Interviewer: The target is the sulfur carrier subunit of molybdopterin synthase, from the Bacteroidota/Chlorobiota group: MATIQIPTPLRKYTNQQSKIEVQENNVEKAIQQLVSEYPEIKENLLDENGNIRSYINVFVGDNNIKSLDKEQTVIKEHDLVNIVPAIAGGSHYYQPCIEC

The starting design is a 94-residue minibinder: SERERLRRELLEEIQNAIIFTNMEVEAGGLSEKKGEKLLKVLEKAQKRFGKSAAKKAPRIFIKLFEKLLKEMEGEEQIRAQIRSKIKILRKLAQ

This is the structural model for those sequences.
């Protein structure tokens, strides 16, 4: 199993868990499993078309998936997947700007 | 050029890390002391690589980020981001 590490402000959507185990073999499928199990996190991670939001950076180990195969990046057993939001919004940065 | 592409990639990761660090401190996931240490290095890097891909700067910041890794023990998300920047810096240093 691989592990998705949840950033602190989003843990309220994953029942206060910092780490979620997934049994998928690429980033896209791993995120889809996470959202399926924790539907409330979806709006923070995925856009209306089901794509990872442009301000969400994803790392597999030490590698930003932008430098790899992006959403199709292979995930191996025991890999760590870090979700790194980069939303400019001051004290509300862990809540997407709905009105923007 | 390849150096300019790497500079822009590094700068984007630095800017994203500054935002993430502030977010974690405000959410209570990172202590203010650790956040301050991290931001000090990130803001210096932002200034240095925002102007140009200075040839001597990459090795200086590799050392600063390696020291920062020792100070961020237990902060797995932060450490992964730091290691990502070190990889880009090593390419710039070649």
């Amino acid at each position: 199993m691989a592990t998705i590490q949840i950033p602190t402000p989003l843990r309220k959507y994953t029942n206060q868990q910092s780490k979620i185990e997934v049994q998928e073999n690429n980033v896209e499928k791993a995120i889809q499993q996470l959202v399926s199990e924790y539907p409330e996190i979806k709006e923070n991670l995925l856009d209306e078309n089901g794509n990872i939001r442009s301000y969400i950076n994803v790392f597999v180990g030490d590698n930003n998936i932008k430098s790899l195969d992006k959403e199709q990046t292979v995930i191996k057993e025991h890999d760590l997947v870090n979700i790194v939001p980069a939303i400019a919004g001051g004290s509300h940065y862990y809540q997407p700007c709905i009105e923007c | 050029s390849e150096r300019e592409r790497l500079r822009r990639e590094l700068l984007e990761e630095i800017q994203n890390a500054i935002i993430f660090t502030n977010m974690e401190v405000e959410a209570g996931g990172l202590s203010e002391k650790k956040g301050e240490k991290l931001l000090k290095v990130l803001e210096k890097a932002q200034k240095r690589f925002g102007k140009s891909a200075a040839k001597k700067a990459p090795r200086i910041f590799i050392k600063l980020f390696e020291k920062l890794l020792k100070e961020m023990e237990g902060e797995e998300q932060i450490r992964a981001q730091i290691r990502s920047k070190i990889k880009i810096l090593r390419k710039l240093a070649q």

How does it sit?

Designer: Every structure and binding effect here is a prediction, and may be mistaken. On the binder's first helix, Asn16, Ile19, Phe20, Met23 and Ala27 cover a largely nonpolar target surface made of Thr8, Pro9 and Val84 through Ile87. Binder Glu24 hydrogen-bonds to target Thr8, and binder Glu12 forms a salt bridge with target Lys66. The fourth helix lies against target Gln5, Phe59, Asp62, Asn63, Leu80, Asn82 and Val84. This design is our incumbent until a variant beats it.

Interviewer: Take the binder swaps Glu24→Ser and Glu26→Gln together. Glu24 rests on target Thr8 and bonds to both its side chain and backbone, while Glu26 has no stable partner.

Designer: Computed binding drops sharply, and no reliable pose emerges. Serine may be too short to reach Thr8, though the paired swaps leave the blame uncertain.

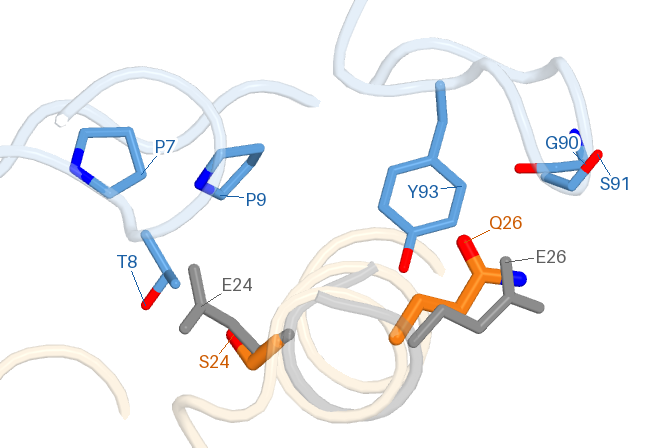
Glu24→Ser and Glu26→Gln laid onto the incumbent's pose near target Thr8 and Pro9, with old side chains gray, new ones orange and target residues blue. The close-ups each come from a single predicted structure, whose polar contacts are dashed; the discussion ignores those that don't recur across predictions.

Interviewer: What about Glu13→Gln with Glu26→His? Glu13 only grazes target Phe59 and Asn64.

Designer: That variant is inferior by the score. Gln13 just brushes Asn64, His26 finds no steady partner, and binder Gln77 gains a hydrogen bond to the backbone of target Ile83. These contacts don't explain the decline.

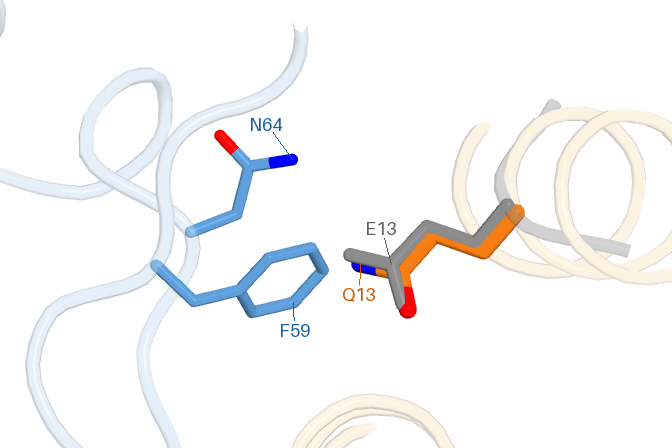
Glu13→Gln beside target Phe59 and Asn64.

Interviewer: Suppose Glu24→Ser comes with Gly29→Thr, at a loop glycine that skims target Thr8.

Designer: It is far inferior by the score, with no dependable placement. Losing the glutamate's bonds is a plausible cause, but threonine could also strain a loop built around glycine.

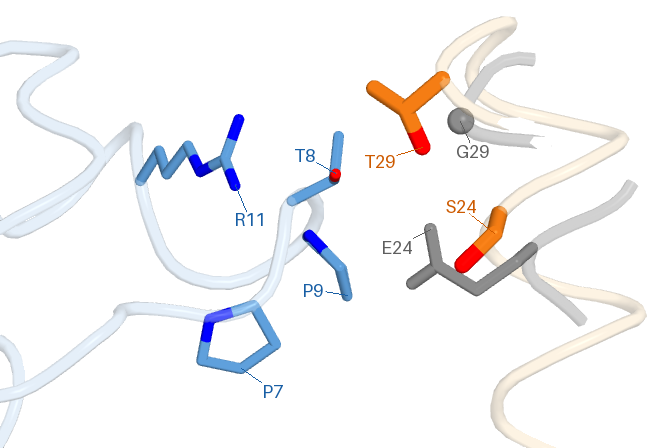
Glu24→Ser and Gly29→Thr near target Pro7, Thr8, Pro9 and Arg11.

Interviewer: And Glu13→Lys with Glu24→Ile, changing the light contact at target Phe59 and Asn64 along with the bonds to Thr8?

Designer: Computed binding falls steeply, leaving the pose unresolved. Isoleucine's side chain cannot hydrogen-bond and lysine reverses a charge, so either could contribute.

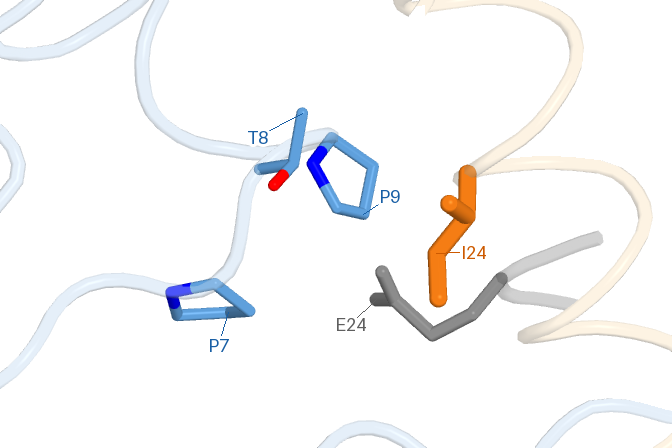
Glu24→Ile next to target Pro7, Thr8 and Pro9.

Interviewer: How does Glu13→Asn do alone, at that spot by target Phe59 and Asn64?

Designer: Computed binding goes down, and the pose is uncertain. Glu13 seems to matter more than its faint contacts suggest, perhaps through its charge, which every replacement so far removes or reverses.

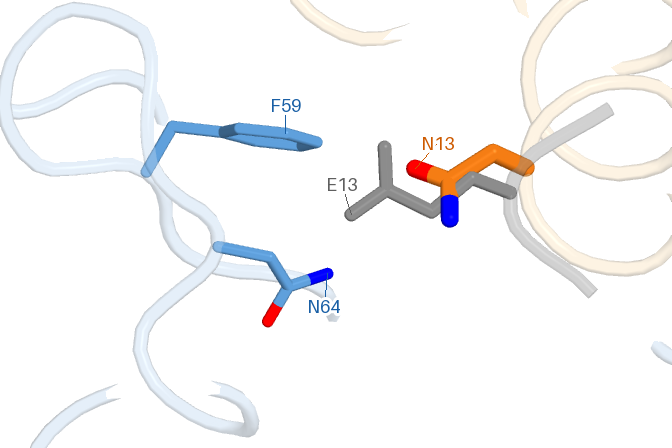
Glu13→Asn near target Phe59 and Asn64.

Interviewer: On the fourth helix, Glu76 leans on target Leu80. What does Glu76→Gln do?

Designer: The two are about level by the score, so the incumbent stays. Gln76 still leans on Leu80, and its similar shape apparently serves as well without the charge.

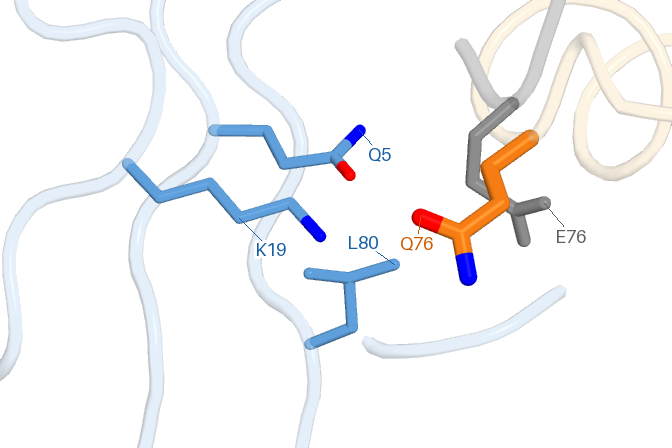
Glu76→Gln among target Gln5, Lys19 and Leu80.

Interviewer: Ile19 sits against target Ala86 and Ile87. What happens with Ile19→Phe?

Designer: Computed binding goes up, and this becomes the incumbent. Phe19 keeps both partners and adds target Pro85 and Tyr94. Binder Met23 also reaches Tyr94, though binder Gln81 leaves target Val84. The broad ring probably covers more of this nonpolar patch than isoleucine can.

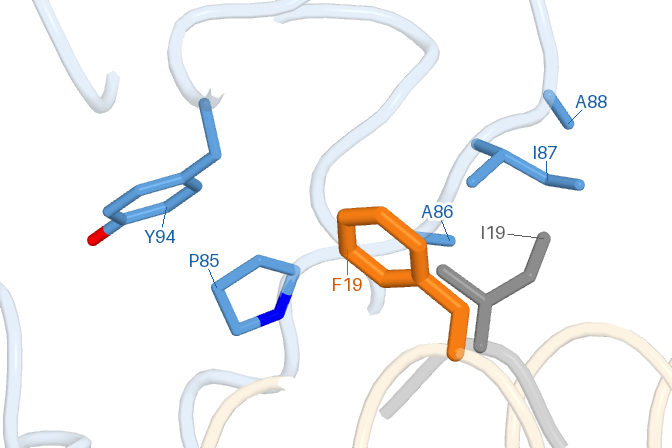
Ile19→Phe with target Pro85, Ala86, Ile87 and Tyr94.

Interviewer: In this incumbent, Glu76 makes a salt bridge with target Lys19. How about Glu76→Lys?

Designer: By the score it is much inferior, and it has no trustworthy pose. Since neutral glutamine was tolerated earlier, repulsion from Lys19 is a likelier cause than simply losing the bridge.

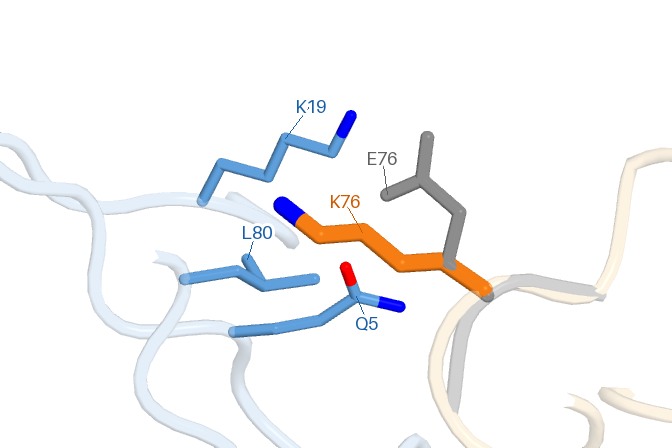
Glu76→Lys laid onto the incumbent's pose near target Gln5, Lys19 and Leu80.

Interviewer: Consider Ala80→Gly with Lys87→Arg. Ala80 lightly touches target Gly61, Asp62 and Asn82, and Lys87 hydrogen-bonds to target Asn63.

Designer: The pair lowers computed binding. Gly80 only skims Asp62, and Arg87 brushes Asp62, Asn63 and Ser67 without that bond. Elsewhere, binder Phe19 loses target Pro85, binder Phe20 gains target Pro7, and binder Gln81 trades target Phe59 for Val84. Glycine may loosen the helix, but the swaps' effects can't be separated.

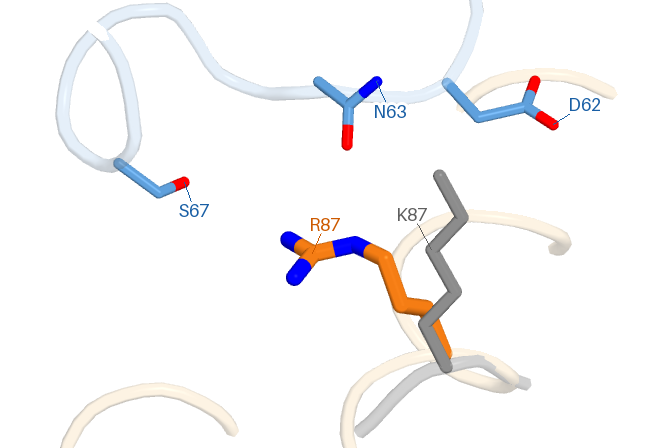
Lys87→Arg by target Asp62, Asn63 and Ser67.

Interviewer: Gln77 lies against target Gln5 and Asn82. What comes of Gln77→Lys?

Designer: A large fall in computed binding, with no settled pose. A positive charge may be costly to tuck against this uncharged stretch of strand.

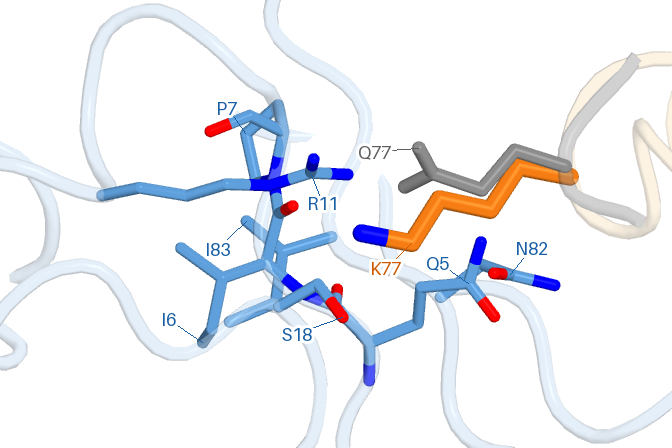
Gln77→Lys laid onto the incumbent's pose near target Gln5, Pro7, Arg11 and Asn82.

Interviewer: And Ala80→His, where the alanine just meets target Gly61, Asp62 and Asn82?

Designer: That is far inferior by the score. Yet His80 hydrogen-bonds to Asp62 and touches target Leu80, while binder Asn16 and Gln77 gain bonds to target Asn57 and Asn82, respectively. Binder Phe19 loses target Pro85. The bulkier ring may shift the binder off its best fit, so added bonds are no guarantee of improvement.

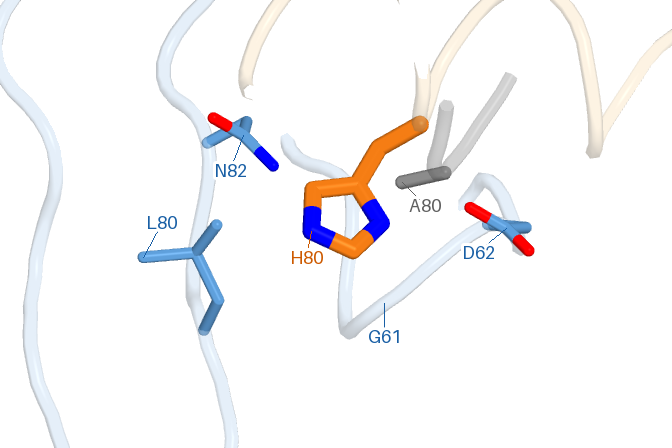
Ala80→His among target Gly61, Asp62, Leu80 and Asn82.

Interviewer: What does Gln77→Leu do at the contact with target Gln5 and Asn82?

Designer: It is superior by the score and joins Phe19 in the new incumbent. Leu77 keeps both neighbours and reaches target Pro7. Binder Glu13 gains a hydrogen bond to target Asn64, while binder Met23 loses target Tyr94. With lysine faring so poorly here, the site seems to prefer a nonpolar side chain that can rest on the proline.

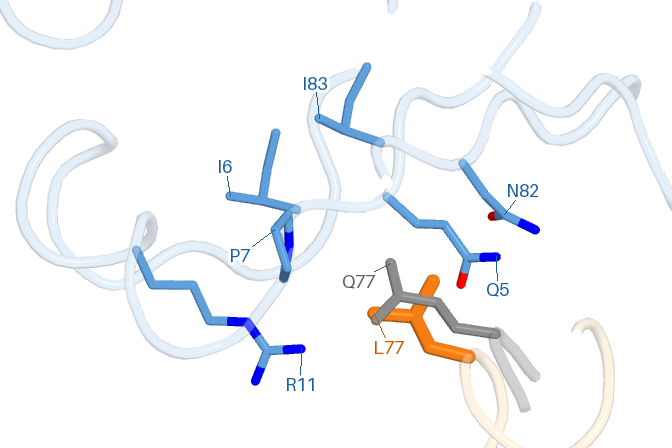
Gln77→Leu alongside target Gln5, Pro7 and Asn82.

Interviewer: Phe19 covers target Pro85, Ala86, Ile87 and Tyr94. How does Phe19→Gly fare?

Designer: Computed binding goes down a long way. Gly19 retains only a faint touch on Ile87. The order of glycine, isoleucine and phenylalanine suggests that covering this patch pays, though glycine may also weaken the helix.

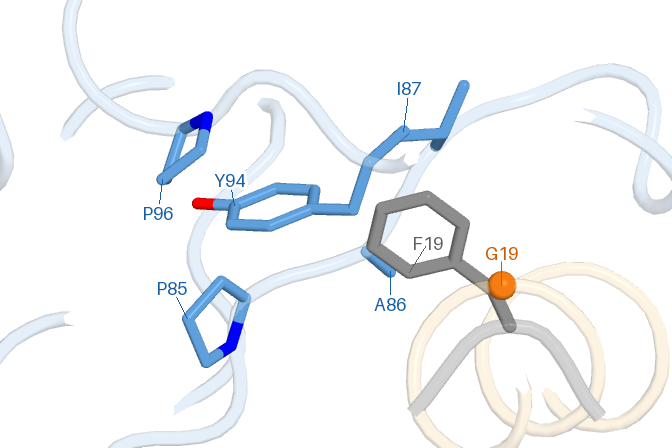
Phe19→Gly opposite target Pro85, Ala86, Ile87 and Tyr94.

Interviewer: What about Glu24→Ile by itself, at the hydrogen bonds to target Thr8?

Designer: The variant is greatly inferior by the score and cannot be placed reliably. This isolates position 24: a nonpolar side chain is no substitute, presumably because it cannot accept hydrogen bonds from Thr8.

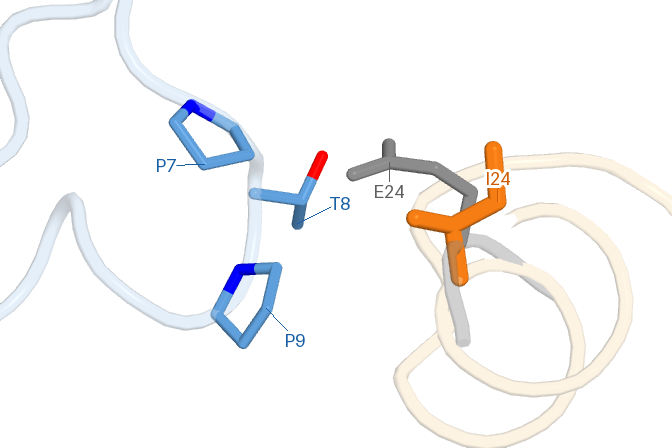
Glu24→Ile laid onto the incumbent's pose by target Pro7, Thr8 and Pro9.

Interviewer: Take Glu24→His with Ala80→Gly. The glutamate holds target Thr8, and the alanine now grazes target Asp62 and Asn82.

Designer: Computed binding plunges, and no convincing pose appears. Histidine can hydrogen-bond but probably cannot mimic a carboxylate's geometry. The glycine may share responsibility.

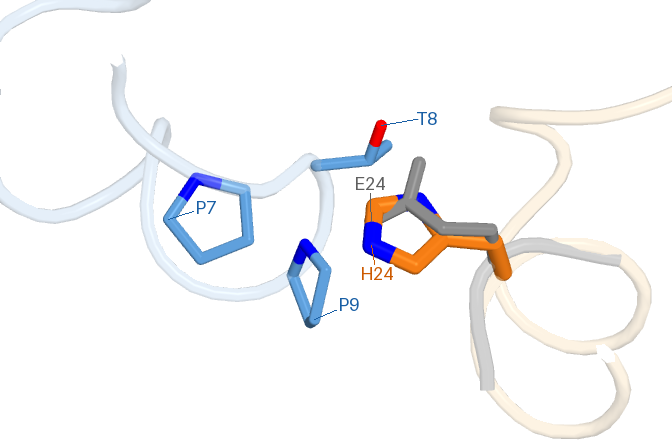
Glu24→His laid onto the incumbent's pose near target Pro7, Thr8 and Pro9.

Interviewer: And Glu76→Pro, at the salt bridge with target Lys19?

Designer: It comes out inferior by the score. Pro76 rests on target Gln5, the bridge is gone, and binder Glu13 loses its bond to target Asn64. Given glutamine's neutral result, proline's shape or rigid backbone may matter more than the missing charge.

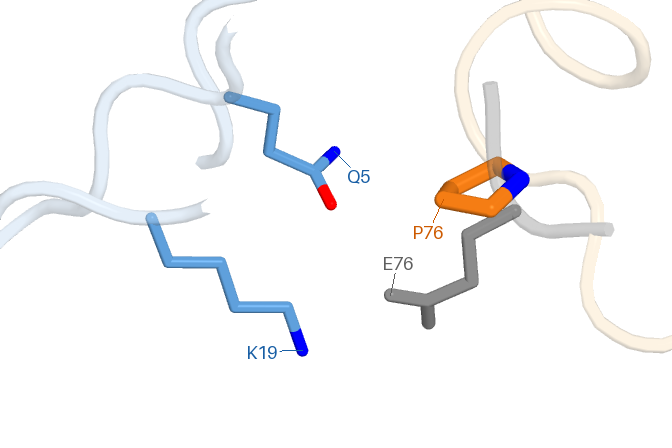
Glu76→Pro near target Gln5 and Lys19.

Interviewer: Phe20 nestles against target Pro7, Val84 and Pro85. What is the effect of Phe20→Tyr?

Designer: Computed binding goes down substantially. Tyr20 keeps Val84 and Pro85 but loses Pro7, and binder Glu13's bond to target Asn64 disappears. The added hydroxyl likely has neither room nor a partner in this nonpolar spot.

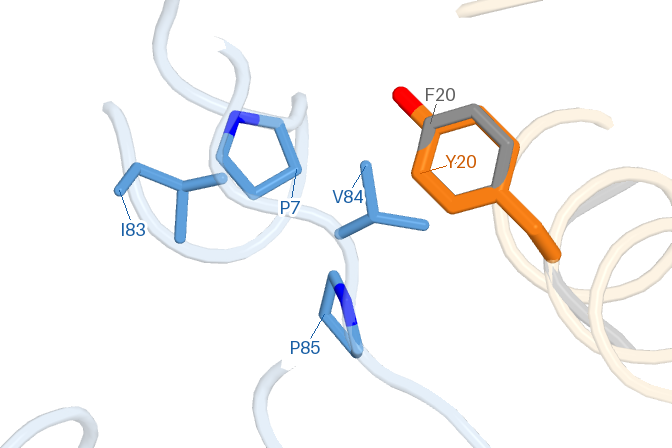
Phe20→Tyr with target Pro7, Ile83, Val84 and Pro85.

Interviewer: How about Arg79→Leu with Lys87→Ala? Arg79 has no lasting target contact, and Lys87 hydrogen-bonds to target Asn63.

Designer: Computed binding rises, and both swaps enter the incumbent. Neither new residue holds a steady contact, and binder Arg83 loses its salt bridge with target Asp62, so the contacts don't account for the gain. Leucine and alanine both suit helices, and the pair removes positive charge, but neither swap can be credited alone.

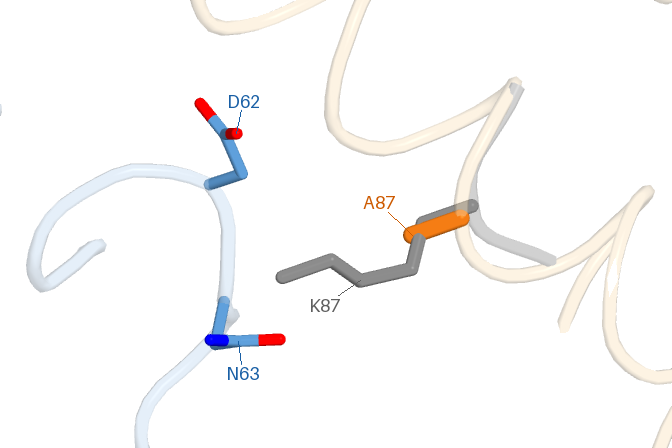
Lys87→Ala beside target Asp62 and Asn63.

Interviewer: Which design is best overall?

Designer: The one carrying Ile19→Phe, Gln77→Leu, Arg79→Leu and Lys87→Ala. It is far superior to the start by the score, and its interface is predicted with confidence. Its sequence is: SERERLRRELLEEIQNAIFFTNMEVEAGGLSEKKGEKLLKVLEKAQKRFGKSAAKKAPRIFIKLFEKLLKEMEGEELILAQIRSKIAILRKLAQ

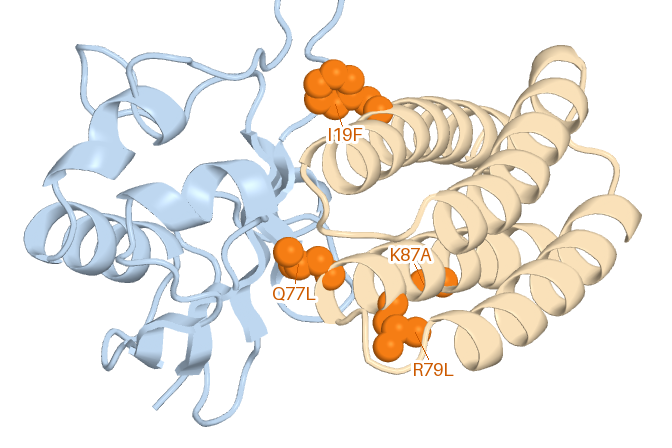
The whole final complex, with the target pale blue, the binder pale orange and side chains that differ from the start as orange spheres.

Interviewer: So what does this target want from a binder?

Designer: The predictions favor a nonpolar core on the first helix. In the final model, binder Phe19 spreads over target Pro85, Ala86, Ile87, Tyr93 and Tyr94, and binder Phe20 fits against target Pro7, Val84 and Pro85. Binder Met23 and Ala27 extend the cover to target Pro9. Around that core, they favor keeping binder Glu24 to hydrogen-bond with target Thr8, and binder Glu13 by target Asn64.

On the fourth helix, they favor leucine at 77 against target Gln5, Pro7 and Asn82, alanine at 80, and glutamate or glutamine at 76. Leu79 and Ala87 are supported only as a pair. Binder Glu12, Asn16, Gln81, Arg83 and Ser84 also meet the target, but no variant tests them.

The predictions argue against glycine at binder position 19, tyrosine at 20, replacing the glutamate at 24, lysine at 76 or 77, proline at 76, and a bulky residue such as histidine at 80.